A minibinder for a Pseudomonas cupin protein

The surface this binder covers is a stretch of beta strands and bordering loops on an (S)-ureidoglycine aminohydrolase cupin domain-containing protein from Pseudomonas. The strands offer aliphatic and aromatic side chains among polar ones, while the loops present histidines, acidic groups and backbone atoms available for hydrogen bonding. Every structure and outcome described here is a computational prediction, and none comes from an assay.

Target sequence, possibly one domain of the protein: MSLGIDSVIDFAASPAQPLVETIDHGDLLSPPYQARTWVHYQDPSGAFVAGVWEAGSCVEKFVAEHEEFCQILQGTVRLTDEQGEAKEFGPGSQFTIAAGFRGLWENLGTVRKAYVTWAAP

Starting binder, 85 residues: GEYKTIRFIIKKIRRFGSQYPTFVYLKPEDSSDDDYYPLMVPASKFKGVEEGDKIEMEVDLDLFLAKGVTYSDVSDASVTIIKDD

Here is the predicted structure of the unmutated complex.
Amino acid sequence: MSLGIDSVIDFAASPAQPLVETIDHGDLLSPPYQARTWVHYQDPSGAFVAGVWEAGSCVEKFVAEHEEFCQILQGTVRLTDEQGEAKEFGPGSQFTIAAGFRGLWENLGTVRKAYVTWAAP
Amino acid sequence: GEYKTIRFIIKKIRRFGSQYPTFVYLKPEDSSDDDYYPLMVPASKFKGVEEGDKIEMEVDLDLFLAKGVTYSDVSDASVTIIKDD
């Protein structure tokens, strides 16, 4: 028996509610910020997660512990590696972050993004 | 069903770094069923929590199990982390 159309998730119609939290940890280089995380789909194993994330201005040390795809919907993200080389991604841009990347993550203003994360179960 | 304080065993934890919530996968302690159910939780509150630890929270267990989905908001329930020796 194959999965039906209800297994195709429209984020706009999803009943998911965001988890809202204030981010304040030891690797934060900016004032604390509020983040909202929607999960619209997680596969049964937990390896694949897709959703939306929205967060205020921030600068933080960042270690990618999973493979990630991001599409920026609002705001600009700046990623800087340990050698100081940086890339910026504004609205409409798309990028991946390989597991193992280390550097800085900056939200230049409020950022909203669609994301997919993957890590082996 | 009704809201009661239920104790769960944490069977699995998935962490997604400092920006994202943590997922804990919960089995009701008194259940004979081996299935476990994800709950999305604030990473800061669950820092240092390990598989095998337990939580207590007020939930309608029938609704929790019937949904078969990740909870999106832990703030609606009173959550206490229990570390056993």

In the starting model, the binder's loop from F16 to P21 lies against target residues including W53, F62, H66 and Y115. Binder strand residues F23 and M40 meet the target's V39, and binder K12 and R14 hydrogen-bond to target backbone. Each variant is built on, and compared with, the best design so far, called the reference. Substitutions always refer to the binder.

1. P to S at position 38, together with M to L at position 40, ranks lower than the starting design. Both sit in the binder's third strand, where P38 grazes the target's Q42 and M40 rests against target L19 and V39. The variant cannot be placed reliably on the target, so there are no new contacts to read, and this pair alone cannot show which substitution is responsible.

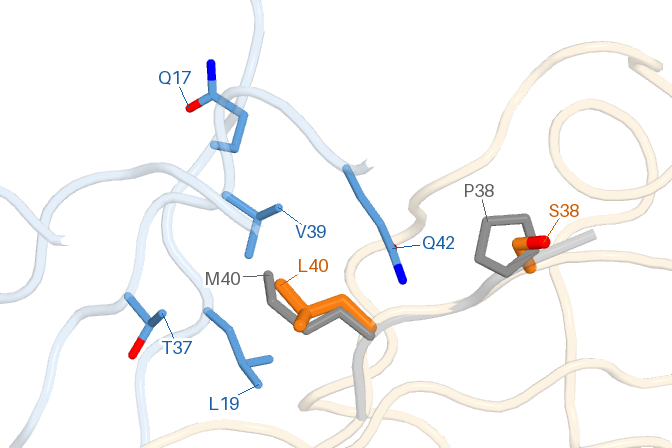
P to S at position 38 and M to L at position 40, with old side chains in gray, new ones in orange, and target residues including L19, V39 and Q42 in blue. Only one of the repeated predictions is pictured each time, with dashes for its possible hydrogen bonds; the discussion ignores those that don't recur across predictions.

2. With Y to W at position 20, the modelled interaction gets stronger. The tyrosine in this loop lies among target W53, H66 and Y115 and hydrogen-bonds to E68 and K113. Tryptophan gives up those bonds and the W53 contact, but keeps H66 and Y115, reaches T37 and T117, and hydrogen-bonds to H66. The larger ring system probably fills the site better, outweighing the loss of the hydroxyl. This variant becomes the reference.

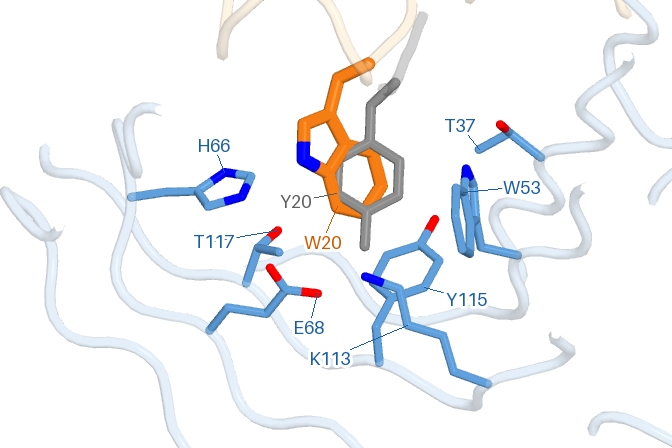
Y to W at position 20, with target T37, W53, H66, E68, K113 and Y115.

3. R to L at position 15 and Q to P at position 19 are together predicted to destabilize the complex severely. Binder R15 only brushes target E65, but binder Q19 lies against target W53, F62 and W105 and hydrogen-bonds to E60. No dependable binding arrangement emerges. Proline cannot make that bond and restricts the loop's backbone, a plausible cause, although the lost positive charge at position 15 may also matter.

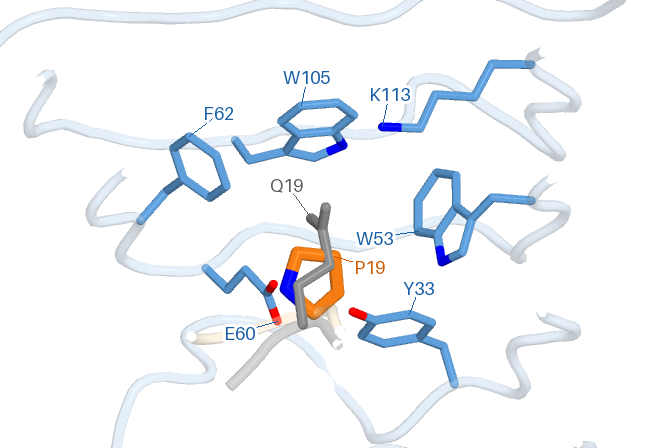
Q to P at position 19, with target W53, E60, F62 and W105.

4. S to H at position 18 plus Q to H at position 19 outperforms the reference in silico. Binder S18 touches and hydrogen-bonds to target H25; its replacement stays against H25 and adds contact and a hydrogen bond with D27. Binder H19 leaves target W53, E60 and W105, keeps F62, and bonds to D27 and the K61 backbone. Binder W20 picks up target W53 while losing T117 and its bond to H66. Histidine may suit this mixed acidic and aromatic edge because it is both a flat ring and a hydrogen-bond donor. Both substitutions are carried forward, with their separate contributions unknown.

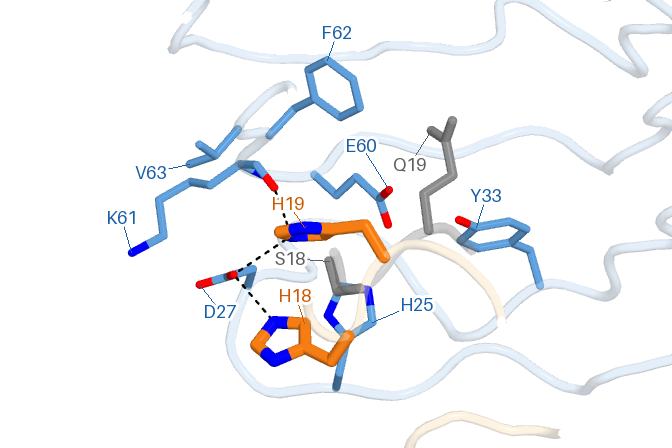
S to H at position 18 and Q to H at position 19, with target H25, D27, E60, K61 and F62.

5. K to I at position 54 leaves the ranking essentially unchanged. Neither side chain, in the binder's fourth strand, makes lasting contact with the target, which fits the lack of effect. The reference keeps its lysine.

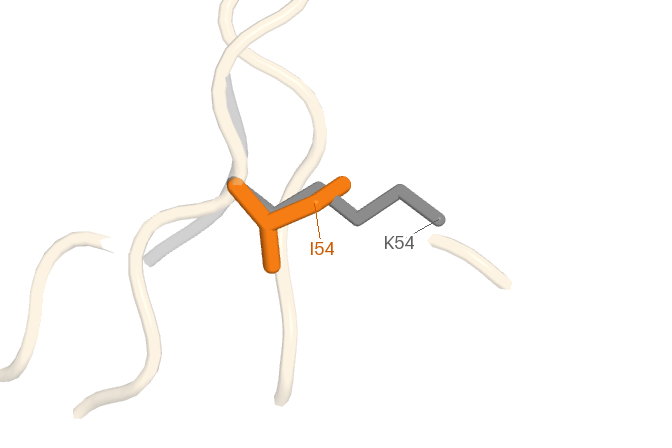
K to I at position 54, with no target residue near enough to be drawn.

6. The variant with Y to W at position 3 and Y to L at position 71 is predicted to bind more tightly. Position 3, in the first strand, stays clear of the target with either residue. In the loop at position 71, tyrosine touches target L19 and leucine does not. Its binder neighbour T70, however, now rests on target V39 and hydrogen-bonds to Q42. The loop may settle into a better fit, but the gain looks indirect and cannot be assigned to either substitution. Both enter the reference.

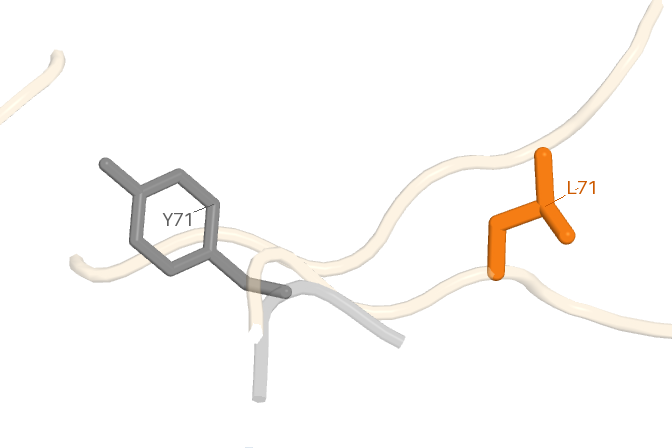
Y to L at position 71, with the old binder overlaid on the new pose and no target residue near enough to be drawn.

7. Combining R to V at position 14 with W to H at position 20 ranks far lower. Binder R14, in the first strand, hydrogen-bonds to the backbone of target G46, A119 and A120, while binder W20 nestles among target T37, W53, H66 and Y115. The model finds no convincing placement for the variant. Valine lacks arginine's reach and donors, and histidine is much smaller than tryptophan, so either could be responsible.

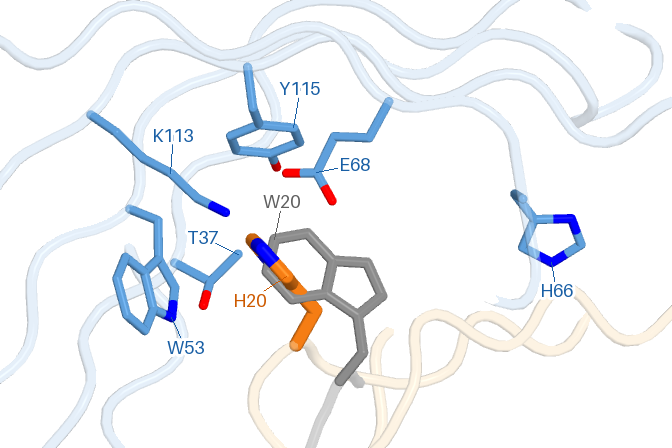
W to H at position 20, with target T37, W53, H66 and Y115.

8. G to K at position 17 makes the modelled interaction much weaker. The glycine skims target E65, and the lysine bonds to it only through its backbone, despite their opposite charges. Binder H18 gains contact with target K61 and F62, but binder R14 loses its bonds to target A119 and A120, and binder F16 leaves A119. Glycine permits backbone angles that other residues disfavor, and the loop may need them to hold R14 and F16 in place.

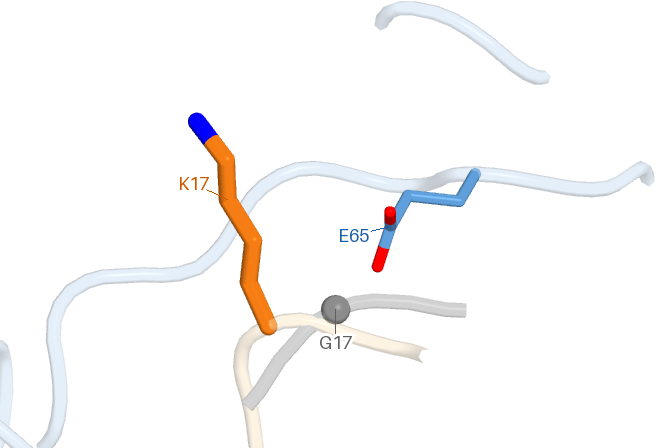
G to K at position 17, with target E65.

9. R to Y at position 14 with F to Q at position 16 underperforms badly in silico. The pair removes the arginine's bonds to target backbone along with the phenyl ring that lies against target E65, H66 and A119. The variant's position on the target is left uncertain. Tyrosine is probably a poor stand-in for arginine's spread of donors, and glutamine for a nonpolar ring, but the effects cannot be separated.

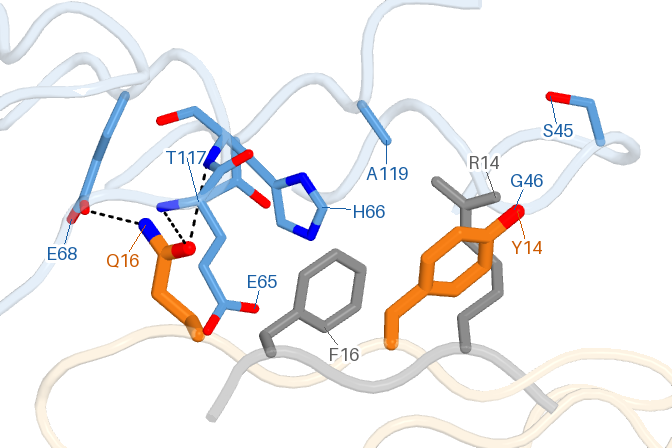
R to Y at position 14 and F to Q at position 16, with target G46, E65, H66 and A119.

10. W to H at position 20, this time with S to Q at position 75, is predicted to bind much more weakly. The histidine hydrogen-bonds to target K113 but loses the tryptophan's packing against T37, W53, H66 and Y115. Binder F16 and R14 also let go of target A119. Loop position 75 has no persistent target contact before or after, so the underfilled site at position 20 is the likelier cause.

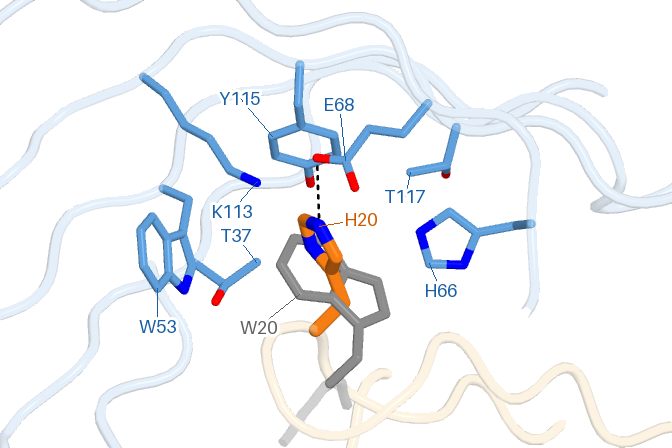
W to H at position 20, with target T37, W53, H66, K113 and Y115.

11. On its own, D to T at position 73 ranks lower. The aspartate in this binder loop just grazes target L19, whereas threonine leans on L19 and hydrogen-bonds to the P18 backbone. These contacts do not explain the decline, and they show that added contact need not improve a design.

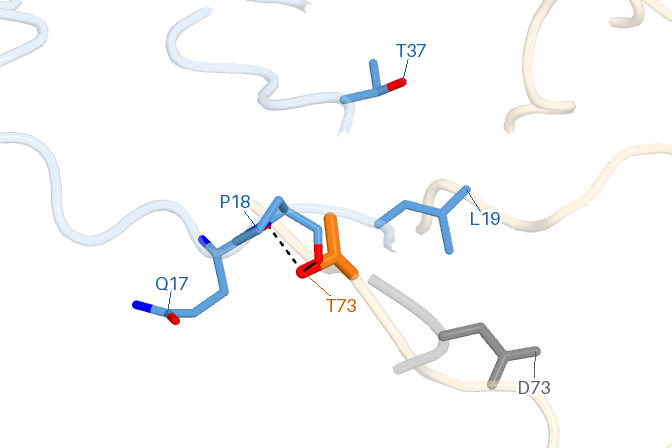
D to T at position 73, with the old binder overlaid on the new pose, beside target P18 and L19.

12. Predicted stability of the complex falls sharply with F to M at position 23 and L to I at position 63. In the second strand, F23 covers target V39, while methionine meets G46 instead. In the helix, L63 touches target P15 and isoleucine does not. The binder shifts, forming some new contacts but breaking hydrogen bonds from its K12, R14 and Y25 to target S45, G46 and Q42, respectively. The shapes of the original side chains, one or both, probably help seat the binder.

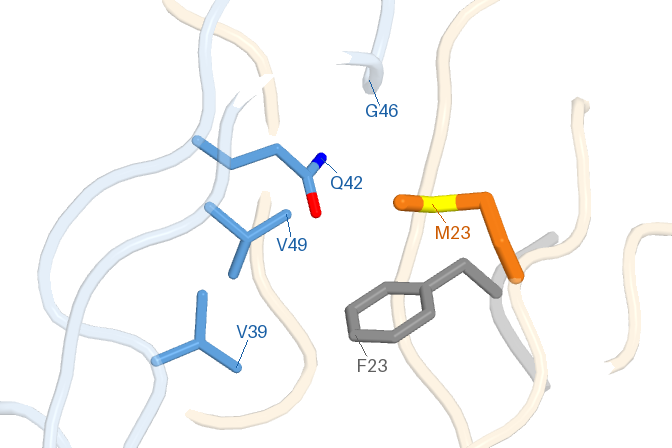
F to M at position 23, with target V39, Q42, G46 and V49.

13. W to H at position 20 paired with D to T at position 73 ranks far below the reference. Histidine keeps target W53 and Y115 but loses T37 and H66, and binder F16 comes away from target E65 and A119. The threonine, like the aspartate, only brushes target L19. The drop exceeds that for the threonine alone, again suggesting that position 20 needs a large ring.

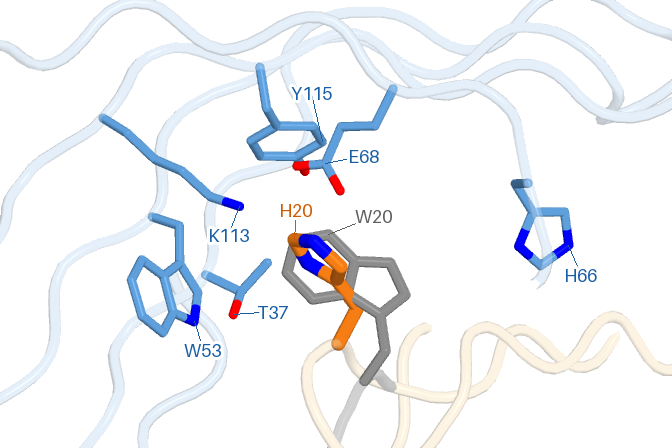
W to H at position 20, with target T37, W53, H66 and Y115.

14. D to S at position 33 with M to L at position 40 performs about as well as the reference in silico. Loop position 33 stays out of contact, and leucine covers the same target L19, T37 and V39 as methionine. Binder F23 and Y25 add packing against target Q42 without evident benefit. This largely nonpolar patch seems to accept either aliphatic side chain. Neither substitution is kept.

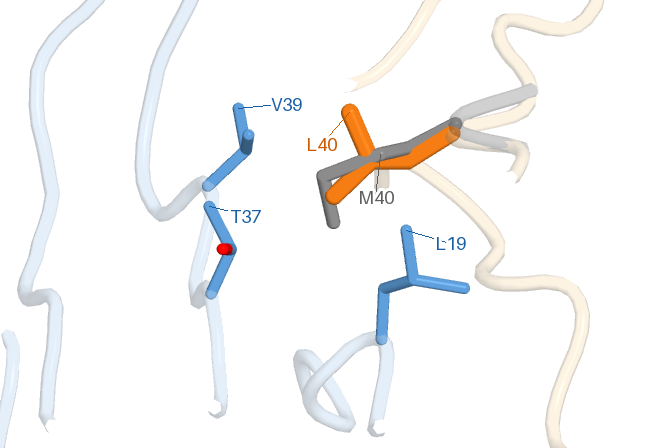
M to L at position 40, with target L19, T37 and V39.

15. When R to V at position 14 accompanies D to T at position 73, the modelled interaction gets far weaker. Valine cannot reproduce the arginine's bonds to target G46, A119 and A120, and no trustworthy complex is obtained. Threonine alone costs less and still gives a placed binder, which points toward the loss of arginine.

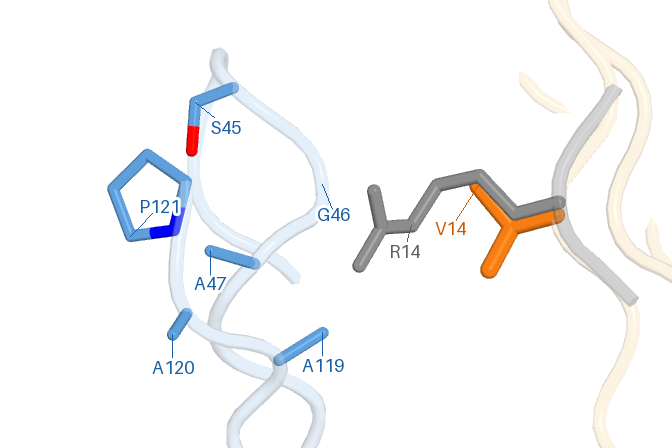
R to V at position 14, with target G46, A119 and A120.

16. S to Q at position 75 alone is predicted to bind more weakly. Serine makes no regular contact, while the longer glutamine reaches target L19 and V20 and hydrogen-bonds to the P18 backbone. As at position 73, the new contacts leave the decline unexplained. It is milder than in variant 10, consistent with the histidine at position 20 doing additional harm there.

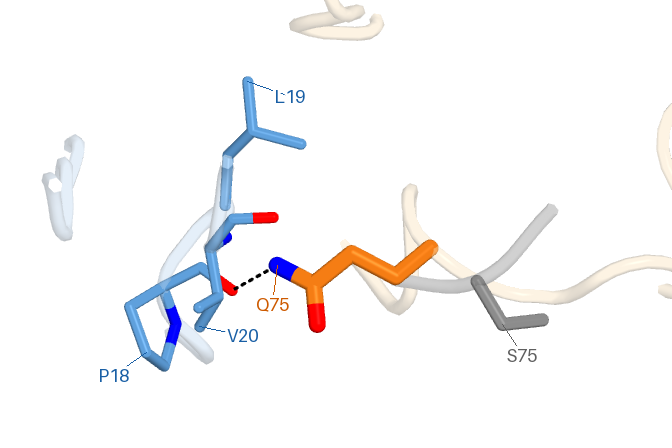
S to Q at position 75, with target P18, L19 and V20.

17. R to V at position 14 together with M to L at position 40 underperforms by a wide margin in silico. The reference's arginine bonds to target backbone and its methionine covers target L19, T37 and V39, but the variant has no well-defined placement. Since the leucine is tolerated in variant 14, the missing arginine is the most likely cause.

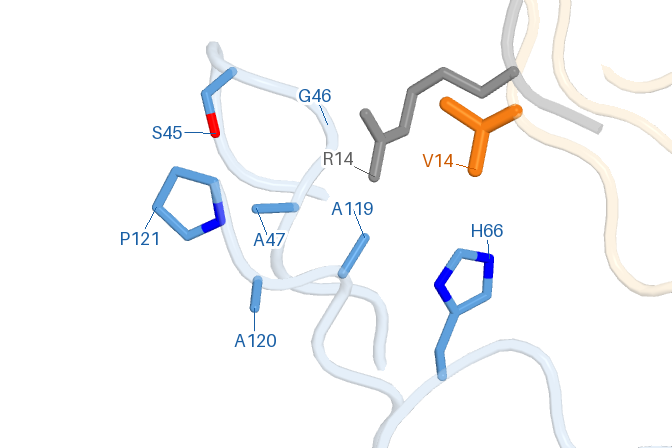
R to V at position 14, with target G46, A119, A120 and P121.

18. By itself, P to S at position 38 is predicted to destabilize the complex greatly. Proline rests against target Q42, and serine hydrogen-bonds to it instead. Elsewhere, binder T70 leaves target V39 and binder S72 loses its bond to the target's Q17 backbone. Proline's rigidity may hold this part of the binder in shape, which would also fit the lower rank of variant 1.

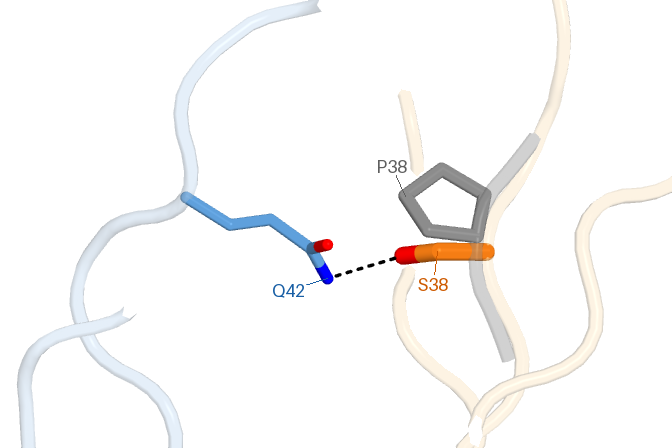
P to S at position 38, with target Q42.

19. P to L at position 42 with D to S at position 73 ranks much lower. Leucine keeps the loop proline's contact with target L19 and adds E21. Serine comes closer to target L19 than aspartate does and bonds to the Q17 and L19 backbone. Meanwhile, binder T70 loses its bond to target Q42 and binder S72 leaves L19. The new contacts may come at the expense of the loop's existing fit, though neither substitution is tested alone.

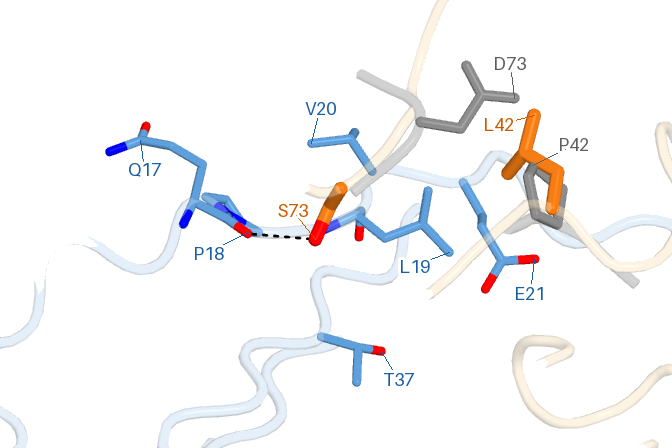
P to L at position 42 and D to S at position 73, with target Q17, L19 and E21.

The best design overall is variant 6, which ranks far higher than the start and has a confidently predicted interface. It carries Y to W at positions 3 and 20, S to H at position 18, Q to H at position 19, and Y to L at position 71.

Final sequence: GEWKTIRFIIKKIRRFGHHWPTFVYLKPEDSSDDDYYPLMVPASKFKGVEEGDKIEMEVDLDLFLAKGVTLSDVSDASVTIIKDD

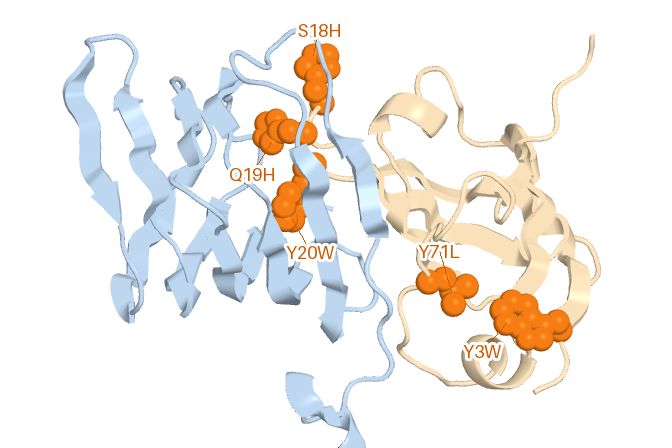
The whole final complex, with the target in pale blue, the binder in pale orange, and side chains that differ from the start as orange spheres.

For this target, the predictions favor an interface centred on binder positions 14 to 21. Position 20 does best with tryptophan, filling the site lined by target T37, W53, H66 and Y115. Position 14 favors arginine, donating hydrogen bonds to the backbone of target G46, A119 and A120, although it is only ever replaced alongside another residue. Between them, the preferred binder loop has an aromatic F16 against target E65, H66 and A119, glycine at 17, and histidines at 18 and 19 facing target H25, D27 and F62.

Across the target's L19, T37 and V39, the models favor nonpolar cover from binder P21, F23, P42 and methionine or leucine at 40. Beside that patch, target Q42 is met by binder P38 and by hydrogen bonds from binder Y25 and T70. The predictions argue against shrinking the ring at 20, removing the arginine at 14, or replacing the binder's G17 or P38. They also disfavor the substitutions tried at 73 and 75, even where these add hydrogen bonds to the target.